The target is protein DOG1-like 4, from Typha.

Target sequence: MTPTNKDSFHEFLRIWLYQLENILTQLQDSPRGPSGEISRDMDHHDVFFLAKSDLARRDPALALSLPWLSPLSRAALWMGGWRPAAVYRIVLLASTGLSAVQAAAMEAMREATRAEEAAVEREIARVQNGMVGLVMKGREKAAERRIFAGMERVAVAADEVRREAIGRVMQILSPGQGVEFLVQLGMMELGLYGLGHECVV

Starting minibinder sequence: MTKEEYAEVVLFLLKDGDDEIDKNIRFNALLAAFEAFADGEIDSEDALDEADRIAKKMYPEVKELLESGDIEKIIEEFD

A model of the two together, with the target as the first chain:
């Protein structure tokens, strides 16, 4: 029996979140940042993005919408995940202070990330126009394929912006600052992608 | 994760994006309806109406909660 794309990714996500919790505990227990624990967290995120890319190839609409999430989590989604520029807000939450050099670099990276977000938004606008056009003109298989291909490109591009934003932040931060950032990022991801049943007292 | 921690994550992610949230909700509703259309579950006449229905159902509750900014209300929504 072959599980659906939704069921397979949902099971992957459940396990991924469980493992993330373990990684966050280890990061918090070693706040001076053994490079191994930072690398484990970064590798864990690479695993997530690979799984999302595979989902986007198989079912791009699911990759963008994540319909199994709570309504509040889905309202907070940007192109199938957290808005990439949110990482710069997490830096402010996690850090007690950046040097002037770090702050200037962080602002430059935030601007670059915002520009990349805008490019993805232009792509999805074209996809949305295509969806409306197809519905208005009736069913055409070639047009449907082009629309789903556009969704796949957007989902992949959005995750690349997220992956790159994490990397940009980690290149600027010291190891200790990076640990604090990764802990806060992971808490956000546990909240955003977690199912409501795990919020029981 | 506690209900309070979840509420803080949601508020953090939603705080600066009122216009973006409207767009995201409408986009997600359109995706769901379009997928149902492409799978043959609904026809072209129903697809845009279905997207509008999904958006209207989800949007008022989320928007009202965002405008309050009240963590207590968010926690109650998940009881």

All structures and effects of sequence changes described here are computed, not measured.

The first mutant carries A38L, in the binder's first helix, where alanine rests against target F148. It is predicted to bind about as well as the parent sequence, the best design so far, which stays unchanged. Leucine also reaches target R139, but binder F34 loses its contact with target F148, so the gains and losses may cancel.

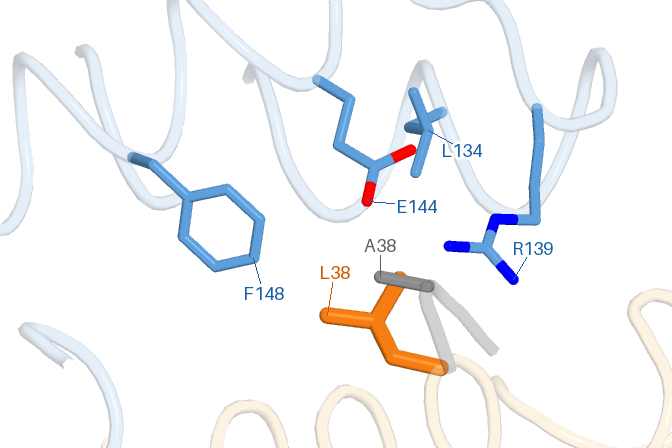
Binder swap A38L beside target R139, E144 and F148, with the old side chain gray, the new one orange and target residues blue. The close-ups each come from a single predicted structure, whose polar contacts are dashed; the text goes by what most predictions agree on, which may be fewer bonds.

F37H replaces a neighboring ring that lies against target L134 and R139 and hydrogen-bonds to the arginine through its backbone. The swap is expected to reduce affinity and is dropped. Histidine still touches target R139 but gives up the leucine contact and the hydrogen bond, probably because its smaller, more polar ring covers this patch less well.

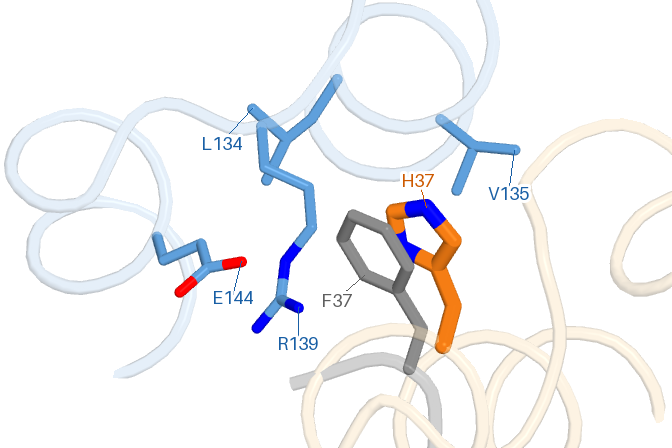
Binder swap F37H near target L134, V135 and R139.

The next mutant combines T2S, F12Y, I25V and A47I. Binder T2 has no steady partner, F12 lies against target R89 and I90, I25 grazes target A75, and A47, in the second helix, meets target V135. Predicted binding is essentially unchanged, and the parent sequence stays. Tyrosine only brushes target R89, while the other positions behave as before, suggesting that the original ring's packing is dispensable.

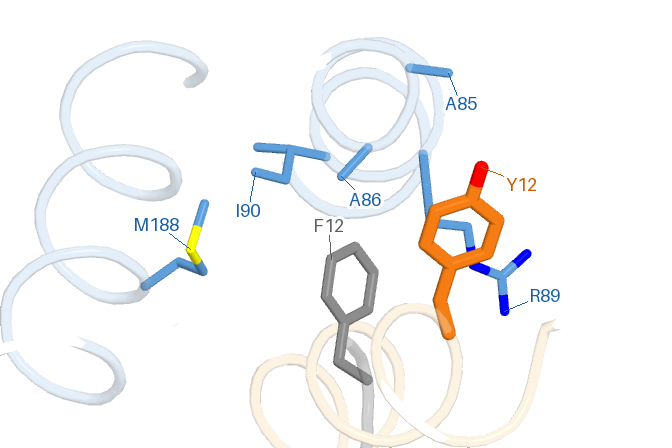
Binder swap F12Y near target A86, R89 and I90.

L13I, K15W, D16E and L48I come together. Binder L13 contacts target A76, M188 and L192, K15 skims target R89, D16 forms a salt bridge with that arginine, and L48 touches target V135 and M136. This mutant is a poorer predicted binder and is set aside. The isoleucines keep only target M188 and V135, respectively, tryptophan adds little, and glutamate pairs with target R114 instead. Thinner packing or the relocated salt bridge could be responsible.

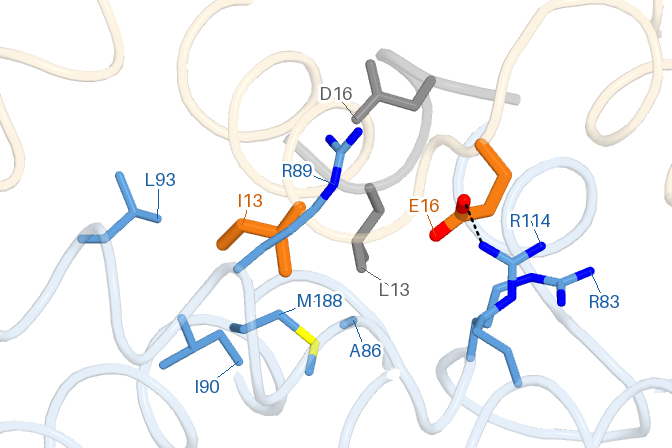
Binder swaps L13I and D16E among target R89, I90, R114 and M188.

Another mutant joins E5D, F34L, L48D and V62L. Binder F34 nestles among target M131, L134, I147, F148 and M151, and L48 covers target V135 and M136. Binder V62 grazes target P71, L72 and A75, while E5 has no lasting contact. The mutant is predicted to bind far more weakly and is discarded. No reliable arrangement of the complex emerges, so new contacts cannot be assigned. Shrinking the aromatic side chain and putting a charge against a nonpolar surface are both plausible causes.

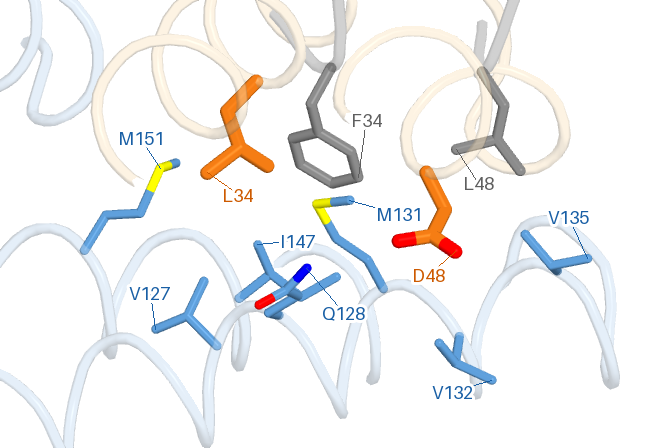
Binder swaps F34L and L48D near target M131, V135, I147 and M151.

N24S shortens a first-helix residue that hydrogen-bonds to the backbone of target L77. It comes out behind in the prediction, so asparagine stays. Serine bonds to the backbone of target R74 and A75 instead, and binder L31 loses target M131. Asparagine's longer amide may fit this stretch of backbone better.

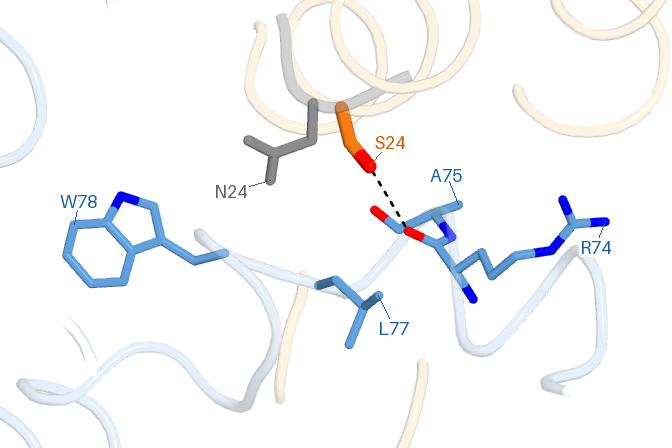
Binder swap N24S beside target R74, A75 and L77.

F37E puts an acid in place of the ring lying on target L134 and R139. Expected affinity holds level, and the swap is not adopted. Glutamate forms a salt bridge with target R139, which may repay the lost packing in a way that histidine does not.

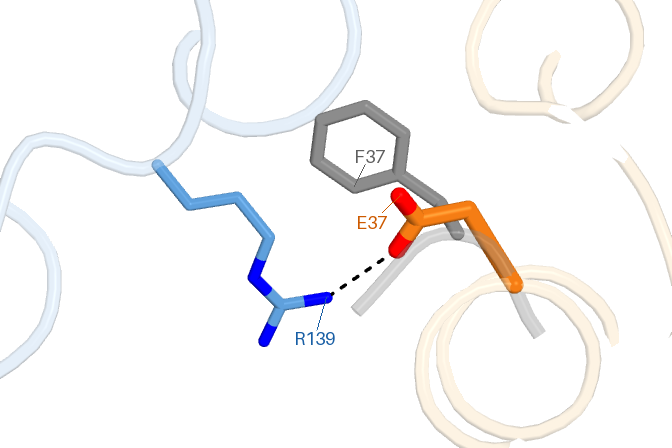
Binder swap F37E beside target R139, with the old binder overlaid on the new pose.

V10F, F12D, A47V and E61I arrive as a set. Binder V10 touches target L72, F12 rests on target R89 and I90, A47 meets target V135, and E61 has no steady partner. The mutant is predicted to bind better and becomes the parent sequence, with all four swaps. The binder shifts, and its F10 spreads across target L72, S73, A76, G191 and L192. Aspartate pairs with target R89, valine keeps target V135, and isoleucine reaches target P71. Fuller nonpolar packing and charge pairing may both help, though neither is tested separately.

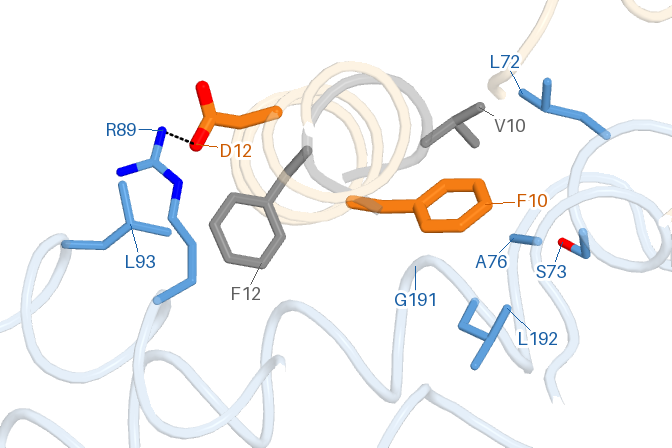
Binder swaps V10F and F12D with target L72, A76, R89 and L192.

The following mutant carries M1R, N28H, E35N and L65E. Binder M1 now lies against target L24, Q28 and M187, and N28 hydrogen-bonds to target S65 and R74. Binder E35 touches target A61 and L62 near the like-charged target D59, and L65 contacts target L72. Predicted binding is worse, and none of the swaps is kept. Arginine finds no steady partner, histidine packs without the hydrogen bonds, asparagine makes only glancing contact, and glutamate sits against the target leucine. Lost nonpolar contact may contribute, as may the disappearance of binder D12's salt bridge.

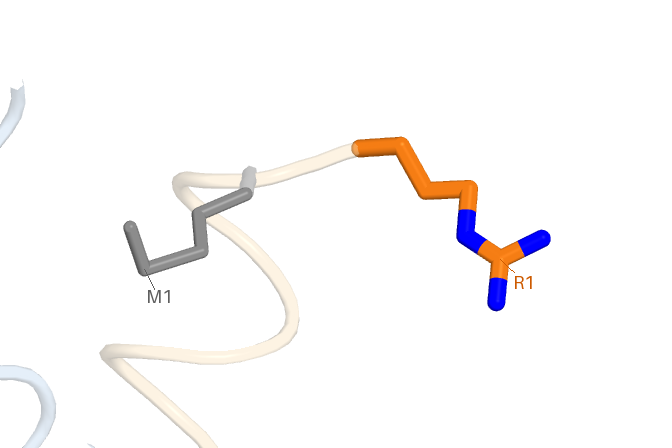
Binder swap M1R, with the old binder overlaid on the new pose and no target residue near enough to draw.

E5L, N24L, L30Q and K57F are tried together. Binder E5 touches target M187, N24 now bonds to the backbone of target A75, L30 rests on target M131, and K57 lacks a steady partner. This mutant falls far behind in the prediction and is dropped. The binder moves, bringing its L5, L24 and F57 against target Q184, W78 and P71, respectively, while its Q30 bonds to target Q128. Losing the amide at binder position 24 and the nonpolar side chain at 30 may outweigh these new contacts.

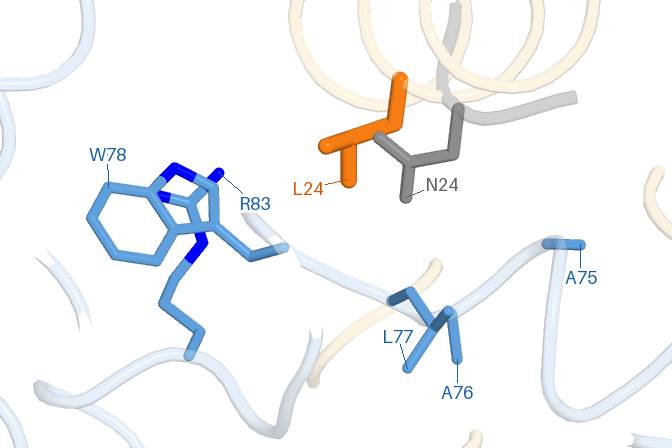
Binder swap N24L near target A75, L77 and W78.

L13V trims a residue that, in the present pose, contacts target R89, I90, L93 and M188. The mutant is predicted to bind more tightly, and valine enters the parent sequence. It touches only target I90 and M188, but binder K23 gains a salt bridge with target E121 and binder N24 regains the backbone of target L77. The smaller residue may let the helix settle differently, although the contacts do not establish this. The earlier isoleucine, tried amid other swaps and before binder F10 arrived, is not a clean comparison.

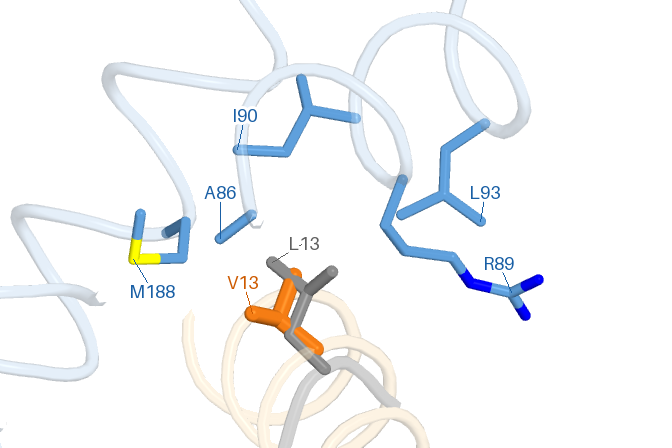
Binder swap L13V near target R89, I90, L93 and M188.

N28H returns alone, replacing an asparagine that bonds to the backbone of target R74. It makes no appreciable difference to predicted affinity and is not retained. Histidine preserves the bond and adds packing against target S65, R74 and L77, apparently to little benefit.

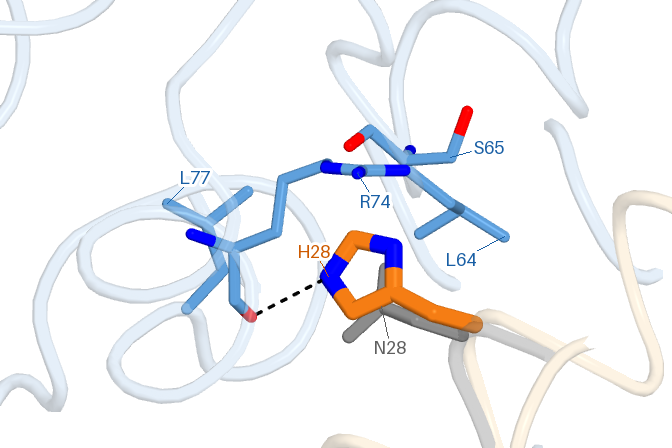
Binder swap N28H among target S65, R74 and L77.

E5D, V13F, F27A and A38G make up the next mutant. Binder E5 contacts target M187, V13 meets target I90 and M188, F27 lies on target M79, I124 and Q128, and A38 touches target F148 and R139. The prediction puts it level with the parent sequence, which stands. Aspartate keeps its partner, phenylalanine meets target A86 and M188, alanine loses the old ring's contacts, and glycine only skims target F148. A restored salt bridge between binder D16 and target R89 may compensate, but the contacts do not fully explain this tolerance.

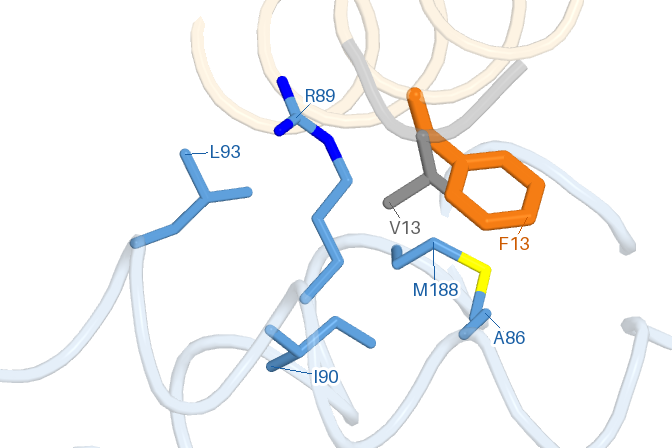
Binder swap V13F near target A86, I90 and M188.

A38L is tried on the current parent sequence, where alanine touches target F148 and bonds through its backbone to target R139. Predicted binding again hardly moves, and alanine stays. Leucine keeps both interactions, while binder F34 and F37 lose contacts with the same target residues, so the extra bulk seems only to redistribute contact.

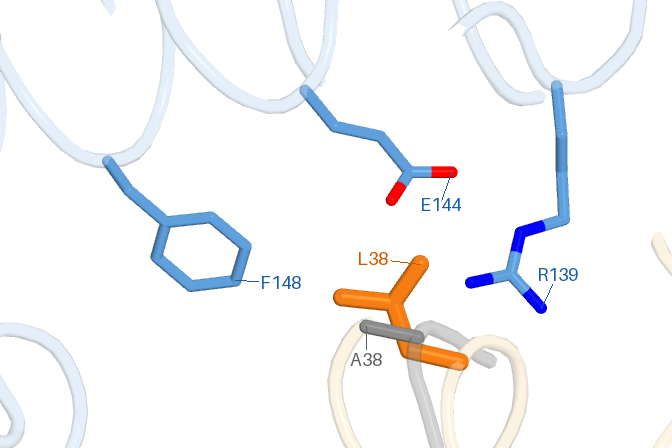
Binder swap A38L beside target R139, E144 and F148.

A further mutant combines G17Q, N28H, A38L and M58E. Binder G17 has no steady contact, N28 bonds to the backbone of target R74, A38 meets target R139 and F148, and M58 touches target P71. The set is expected to enhance affinity and is carried forward whole. Glutamine reaches target R83, histidine bonds to the backbone of target R74 and L77, leucine extends to target E144, and glutamate forms a salt bridge with target R74. Since N28H and A38L are each neutral alone, the gain probably comes from G17Q, M58E or cooperation among the swaps.

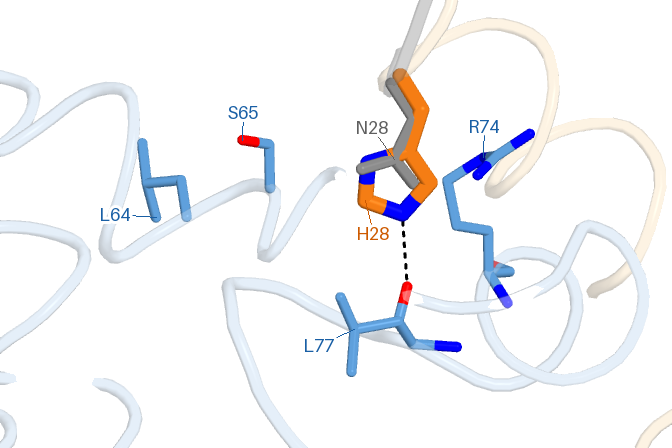
Binder swap N28H among target L64, S65, R74 and L77.

This mutant is the best design overall, with a confidently modelled interface and far better predicted binding than the starting minibinder.

Final sequence: MTKEEYAEVFLDVLKDQDDEIDKNIRFHALLAAFEAFLDGEIDSEDVLDEADRIAKKEYPIVKELLESGDIEKIIEEFD

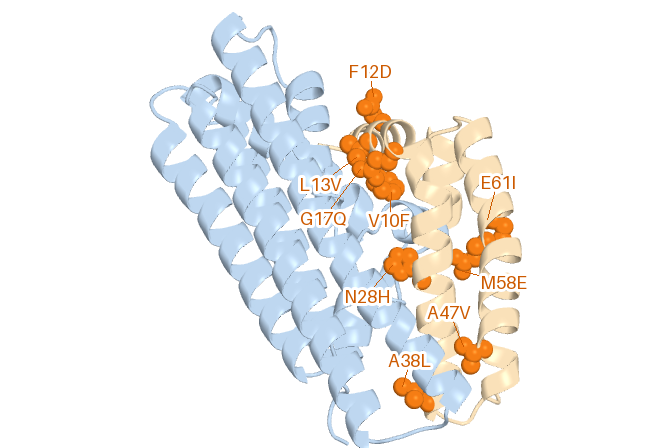
The final complex, with the target pale blue, the binder pale orange and side chains that differ from the start as orange spheres.

Against this target, the predictions favor a long first helix with nonpolar patches along its length. Near one end, binder F10 covers target L72, A76 and L192, and position 13, by target I90 and M188, does better with valine than leucine, the only gain traced to a single swap. Farther along, binder L30, L31 and F34 cover the surface around target M131, I147 and M151, while the second helix brings V47 to target V135. Binder position 37 accepts phenylalanine or glutamate beside target R139, and position 38 tolerates varied sizes.

Between the patches, the favored designs keep asparagine at binder position 24 and asparagine or histidine at 28, bonding to the target backbone. Acids at binder positions 12, 20 and 58 pair with target arginines R89, R83 and R114, and R74, respectively.

The predictions argue against histidine at binder position 37 and serine at 24. Less certainly, because these swaps come only in groups, they discourage leucine at 24 or 34 and polar or charged replacements for the nonpolar residues at 1, 30, 48 and 65.